Engineer: The target is a nuclear transport factor 2 family protein, with this sequence: MTSDERLSTAVDIYFRALHGCDGDLLDAVFHPTASLFDVDDGYVRVDPYPIWRQEVVSRPSPAAAGQQRDDNVVAVHWLSASCATVHVRLRILDQIFVDHLSFVLDDGRFRIVAKTWHLERTT

The starting nanobody, numbered sequentially along its chain, is: QVQLQESGGGLVQAGGSLRLSCKASGISLDLMKMTWYRQAPGKERELVALILDEEHSFTVDSVKGRFTISRDNVQNTVYLEMNNLKPEDTAVYYCNAKDLVRGKSYWGQGTQVTVSS

The predicted pose of the binder on its target:
Amino acid sequence: MTSDERLSTAVDIYFRALHGCDGDLLDAVFHPTASLFDVDDGYVRVDPYPIWRQEVVSRPSPAAAGQQRDDNVVAVHWLSASCATVHVRLRILDQIFVDHLSFVLDDGRFRIVAKTWHLERTT
Amino acid sequence: QVQLQESGGGLVQAGGSLRLSCKASGISLDLMKMTWYRQAPGKERELVALILDEEHSFTVDSVKGRFTISRDNVQNTVYLEMNNLKPEDTAVYYCNAKDLVRGKSYWGQGTQVTVSS
Repeated sequence: MTSDERLSTAVDIYFRALHGCDGDLLDAVFHPTASLFDVDDGYVRVDPYPIWRQEVVSRPSPAAAGQQRDDNVVAVHWLSASCATVHVRLRILDQIFVDHLSFVLDDGRFRIVAKTWHLERTT
Repeated sequence: QVQLQESGGGLVQAGGSLRLSCKASGISLDLMKMTWYRQAPGKERELVALILDEEHSFTVDSVKGRFTISRDNVQNTVYLEMNNLKPEDTAVYYCNAKDLVRGKSYWGQGTQVTVSS
């Protein structure tokens, strides 16, 4: 399996995890020490992955609402064969999010160590 | 109208204790992730503690064992109990509430904590 194939697999797990609000799939693609960041009203917010994971699993999922997946990769930027940033876009119910996902190769799998995100619009 | 109001700050000697409160009006805290941040003079605002529910909470390493976050859904209030305070804990403490469904958040105005040596 090439690095491109490994990264594509990890990104697909991420999309499936958010579409289903699936904690086991999130654990498969996130490094347990990961942190998530955004800016709200001019201030940086930080969520440790374990807490954000529980937030995701406790909310209504797009899959349970009968919504089809609506997600895509916008860009991939490789720093090396073992380190990449992926710009993604995805719909969660009536919200469109854009993320920068920082991936590192960890024991043969790409894992997210940081996410920065932004609510782009509501539909 | 949603409002968050922090209280309980003040001046305290090193080694002392304070309990901060964040009382919400216009929303029920049941559906919110509640977070305490702090900002010391000349520094960036930083995470201190957060609580999703009674089983899921987090405190940063620098205050672990000294600060405890809790919530009282009847009083619609979140608390930060701060023990063994140090001068480096001096900051304005801000409460943030994030809606678990829509992600919209609200900030309080902050309460000053000053720890003298």

Analyst: Every structure and binding outcome here is a computational estimate, and none has been measured.

Engineer: The first mutant changes the binder's CDR2, with L to Y at position 50 and H to Y at position 56. What happens?

Analyst: Predicted affinity decreases. In the starting design, L50 rests against the target's I51 and H56 against its Q54, both on a helix. The mutant has no reliable pose, and either tyrosine could be responsible.

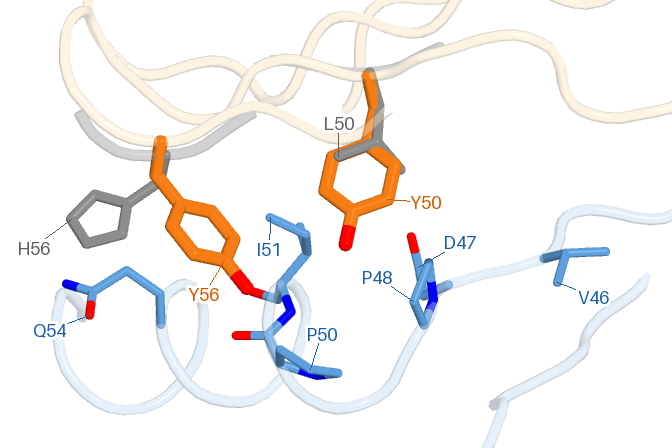
L to Y at 50 and H to Y at 56, overlaid on the earlier pose near target I51 and Q54, with old side chains gray, new ones orange and target residues blue. Throughout, dashed lines are the polar contacts of just the one model drawn; the text goes by what most predictions agree on, which may be fewer bonds.

Engineer: What about F to Y at position 58, also in CDR2?

Analyst: Predicted affinity is essentially unchanged, so the start remains the working design. F58 lies against the target's P48 and I51. Tyrosine keeps the ring and adds a hydroxyl, but its contacts cannot be assigned with confidence.

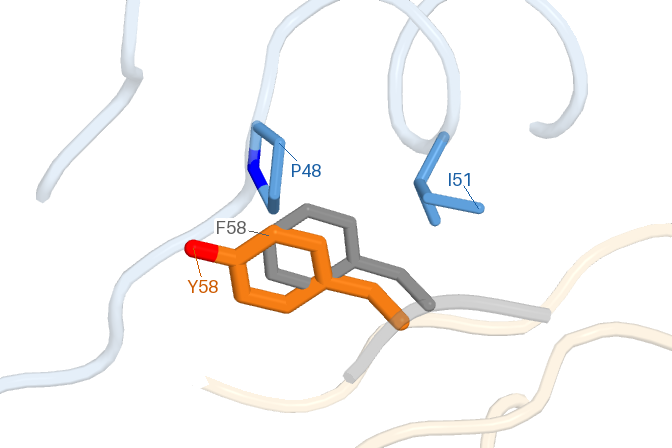
F to Y at 58, with target P48 and I51.

Engineer: And L to R at position 50?

Analyst: That mutant underperforms in silico. Its pose is uncertain, but a long, charged side chain is probably a poor substitute for leucine against the target's nonpolar I51.

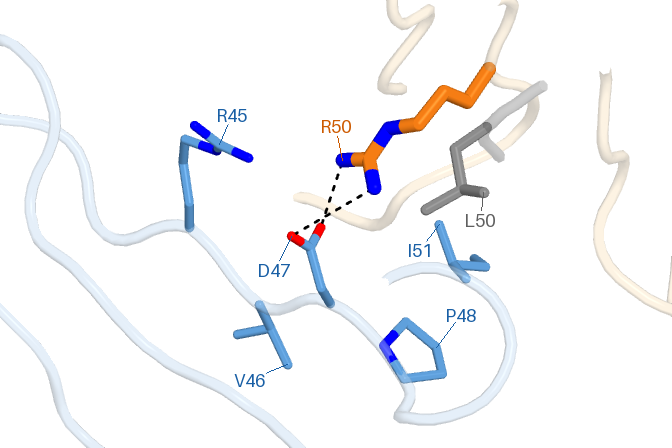
L to R at 50, with target D47, P48 and I51.

Engineer: How does L to Y at position 50 do alone?

Analyst: Predicted affinity decreases, again without a trustworthy pose. This mutation is therefore unfavorable even with the binder's H56 intact. Tyrosine and arginine are both larger and more polar than leucine, and either property may disturb packing on the target's I51.

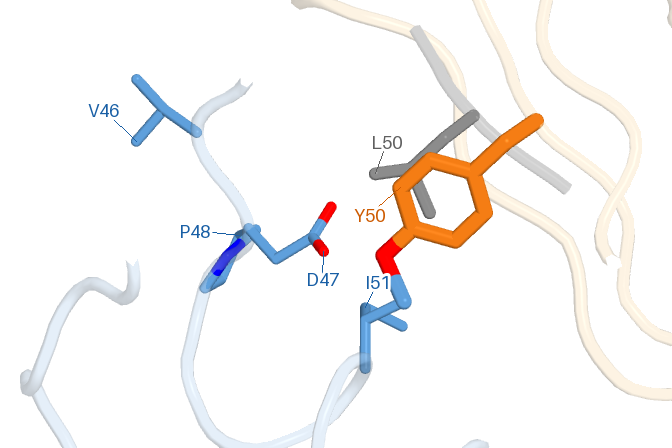
L to Y at 50, with target P48 and I51.

Engineer: In CDR3, what does L to M at position 100 do?

Analyst: It performs about the same in silico, and the working design keeps leucine. Both side chains lean on the target's E55, so methionine seems to offer equivalent packing.

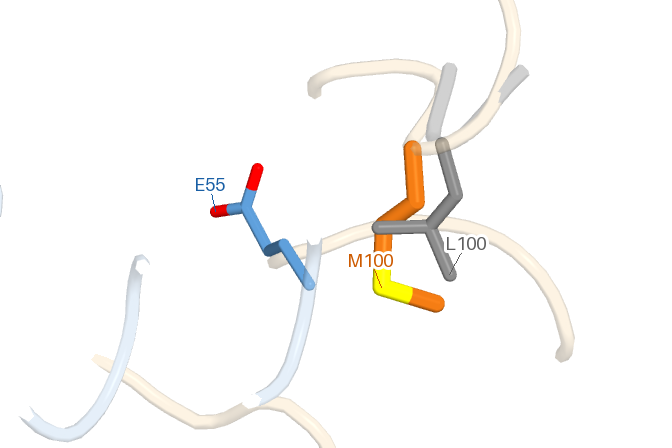
L to M at 100, with target E55.

Engineer: Suppose we pair L to F at position 52 with R to K at position 102.

Analyst: The pair underperforms in silico. L52 in CDR2 touches the target's Q54, while R102 in CDR3 makes a salt bridge to its D94 and a backbone hydrogen bond to its Q95. Phenylalanine adds bulk and lysine shortens the charge's reach, but with no dependable pose, neither can be singled out.

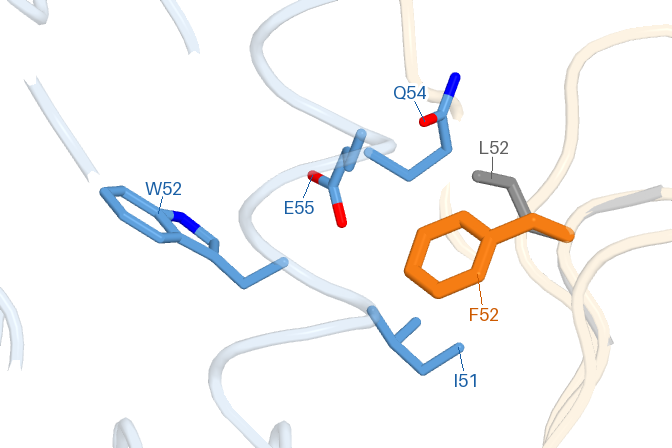
L to F at 52, overlaid on the earlier pose near target I51, Q54 and E55.

Engineer: What about S to Q at position 105, in CDR3?

Analyst: Predicted affinity decreases. Serine hydrogen-bonds to the target's D40 and R45. The mutant's placement is unclear, but glutamine may be too long to reproduce that geometry.

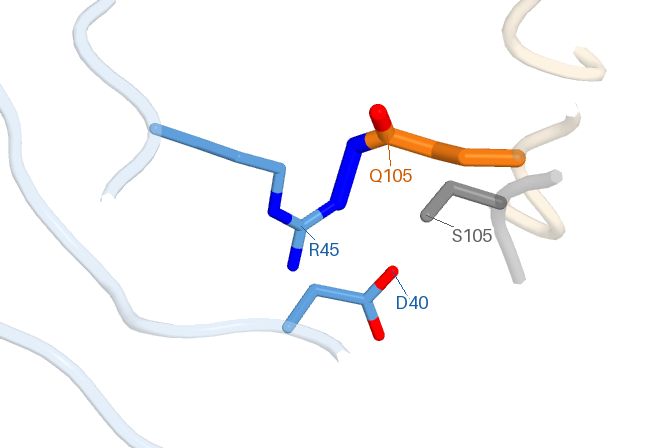
S to Q at 105, with target D40 and R45.

Engineer: In CDR1, how does K to I at position 33 fare?

Analyst: It underperforms in silico and yields no convincing pose. K33 forms salt bridges with the target's D47 and E55. Isoleucine cannot, which plausibly leaves those acids without a partner.

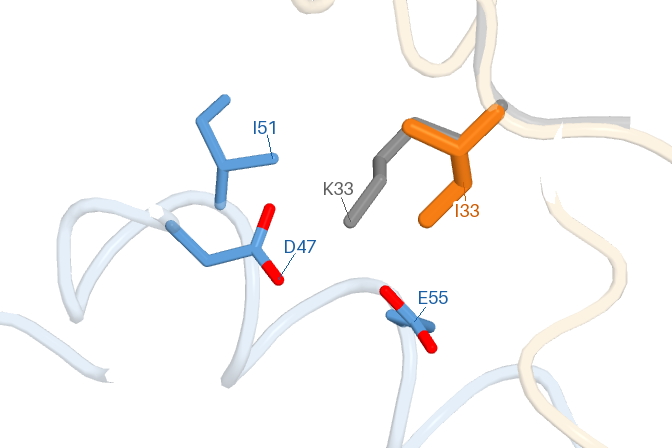
K to I at 33, overlaid on the earlier pose near target D47 and E55.

Engineer: And K to Q at position 33, with V to I at position 101?

Analyst: Predicted affinity decreases, and the pose is unresolved. V101 in CDR3 only grazes the target's Q95. Glutamine at 33 is polar but uncharged, so both replacements there fit a need for positive charge, though the mutation at 101 may contribute.

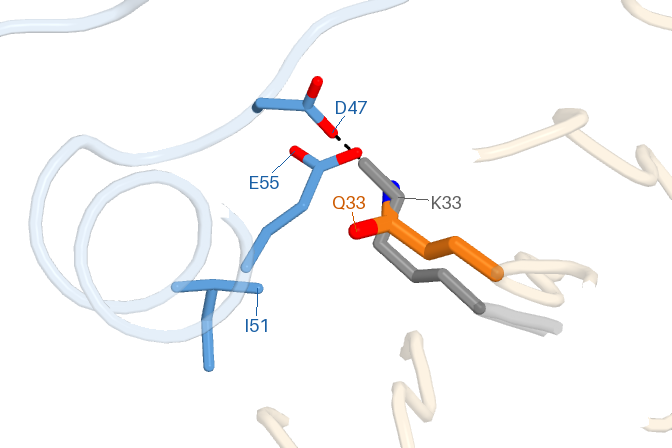
K to Q at 33, with target D47 and E55.

Engineer: What about L to W at position 50 plus L to F at position 100?

Analyst: This mutant underperforms in silico. Large rings replace the leucines touching the target's I51 and E55, and no reliable pose emerges. Crowding at 50 would fit the other replacements there, but the effect of F100 cannot be separated.

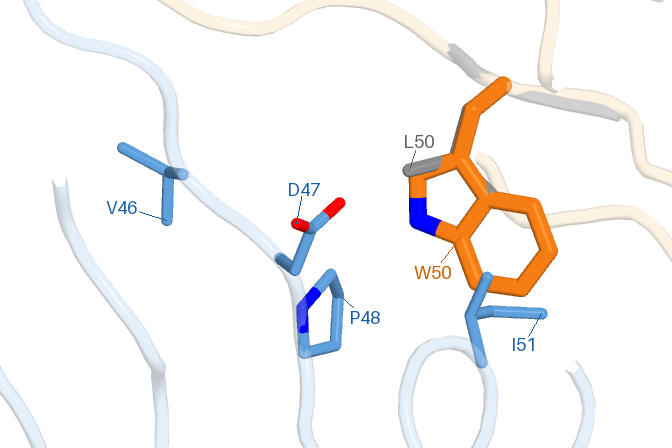
L to W at 50, overlaid on the earlier pose near target P48 and I51.

Engineer: What does G to F at position 103 do in CDR3?

Analyst: Predicted affinity increases, and this becomes the working design. Glycine hardly reaches the target's R45, whereas phenylalanine settles against its Q95, F97 and W117, on the strands. Covering that aromatic patch appears to outweigh the hydrogen bonds lost elsewhere, from binder Y37 to the backbone of target V46 and from binder S105 to target R45.

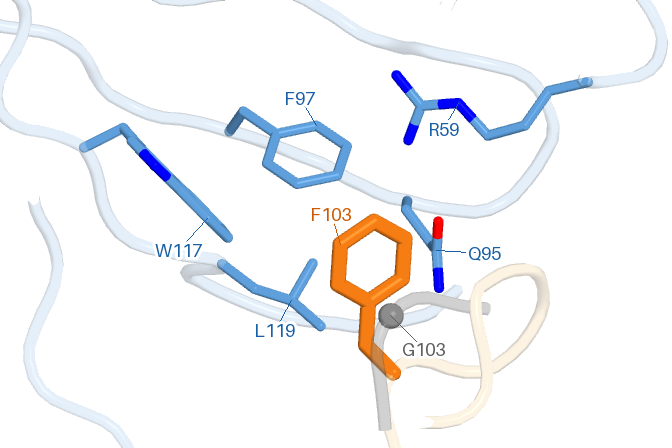
G to F at 103, with target Q95, F97 and W117.

Engineer: On that background, what about F to I at position 58 with K to R at position 98?

Analyst: The mutant outperforms the working design by a wide margin in silico, and both mutations carry forward. F58 by now touches only the target's P48, while I58 reaches I51 too. In CDR3, K98 has a salt bridge to the target's D40, and arginine's broader charged group engages D38 as well. Both residues pack on the target's D40 and R45, despite the latter's like charge.

Elsewhere, binder R102 regains its salt bridge to target D94, and binder F103 loses touch with target Q95. Either mutation, or both, could drive the gain.

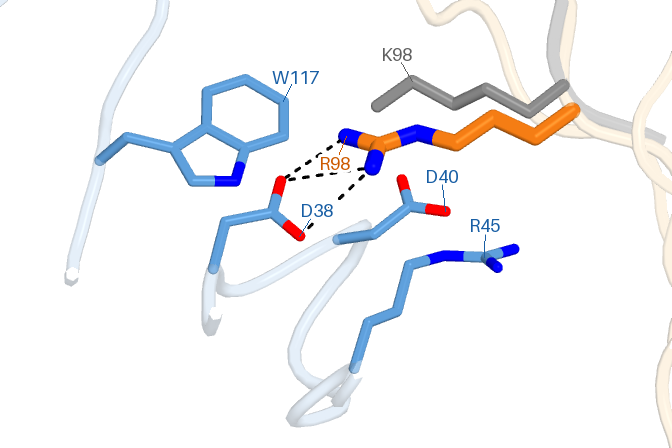
K to R at 98, with target D38, D40 and R45.

Engineer: Then R to I at position 98?

Analyst: Predicted affinity decreases sharply. There is no credible pose, but isoleucine cannot pair with the target's D38 and D40. Those salt bridges seem to matter more than any repulsion from its R45.

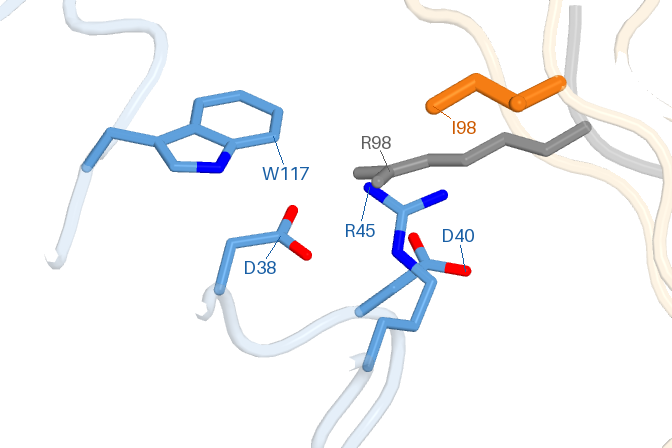
R to I at 98, with target D38, D40 and R45.

Engineer: How about H to Y at position 56 with F to L at position 103?

Analyst: It underperforms badly in silico, with an uncertain pose. Leucine may cover the target's F97 and W117 less well than a flat ring does. However, tyrosine also alters the contact with its Q54 and is never tried alone, so the cause stays open.

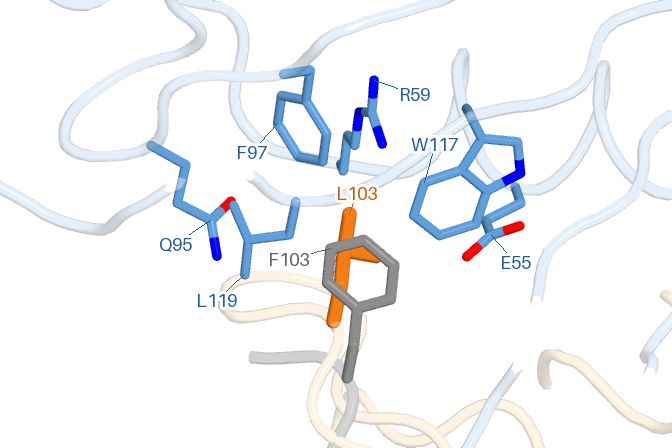
F to L at 103, with target F97 and W117.

Engineer: What happens with L to I at position 100?

Analyst: Predicted affinity increases, so isoleucine joins the working design. It still packs on the target's E55, and its backbone now hydrogen-bonds to the target's R59, which binder F103 also comes to rest against. Branching next to the backbone, which leucine and methionine lack, may shape CDR3 to suit that target loop.

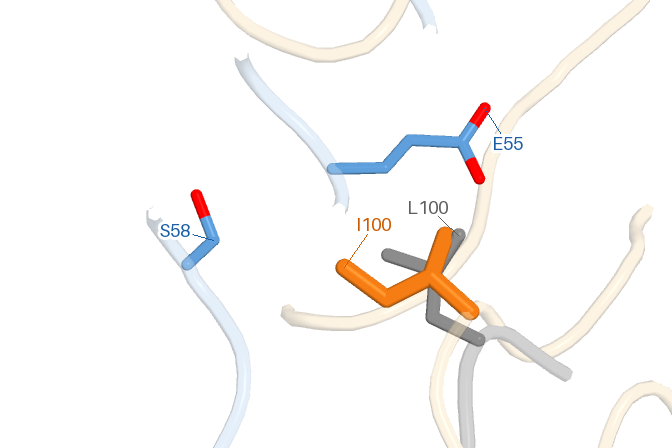
L to I at 100, with target E55 and S58.

Engineer: And R to Q at position 98 with F to Y at position 103?

Analyst: The decrease in predicted affinity is large. Q98 still touches the target's R45 but loses the salt bridges to D38 and D40. Y103 stays on the target's F97 and W117 and trades packing on R59 for a hydrogen bond, while binder I100 loses its backbone bond to that arginine. The missing charge is a likely cause, given isoleucine's result at 98, but tyrosine may share the blame.

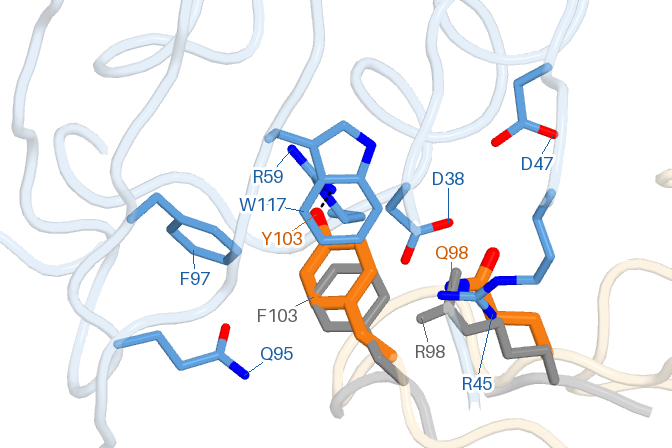
R to Q at 98 and F to Y at 103, with target D38, R45, R59, F97 and W117.

Engineer: Which design is best overall?

Analyst: The one combining F to I at 58, K to R at 98, L to I at 100 and G to F at 103. It far outperforms the start in silico, with a confidently modelled interface. Its sequence is: QVQLQESGGGLVQAGGSLRLSCKASGISLDLMKMTWYRQAPGKERELVALILDEEHSITVDSVKGRFTISRDNVQNTVYLEMNNLKPEDTAVYYCNARDIVRFKSYWGQGTQVTVSS

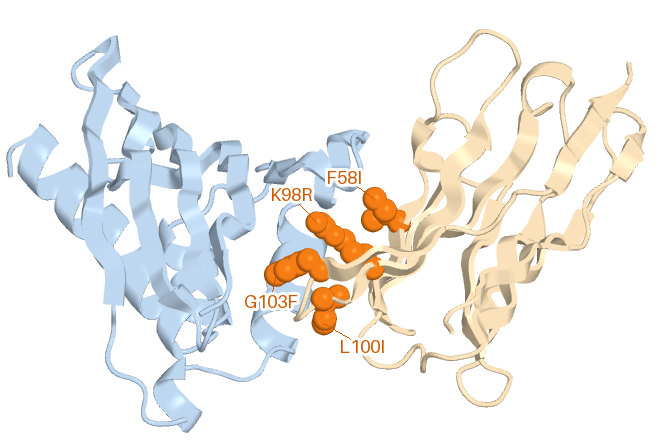
The whole final complex, with the target pale blue, the binder pale orange and side chains differing from the start as orange spheres.

Engineer: So what does this target want from a binder?

Analyst: The predictions favor positive charges facing its acids: binder K33 at target D47 and E55, R98 at D38 and D40, and R102 at D94. They favor phenylalanine at binder position 103, over the target's F97 and W117, and moderately sized aliphatic residues elsewhere: binder L50 on target I51, L52 on Q54 and E55, I58 on P48 and I51, and I100 on E55. A small polar residue, serine, suits binder position 105 beside target D40.

They disfavor removing the charge at 33 or 98, enlarging 50 or lengthening 105. The evidence at 52, 56, 101 and 102 is weaker, since those positions change only alongside others.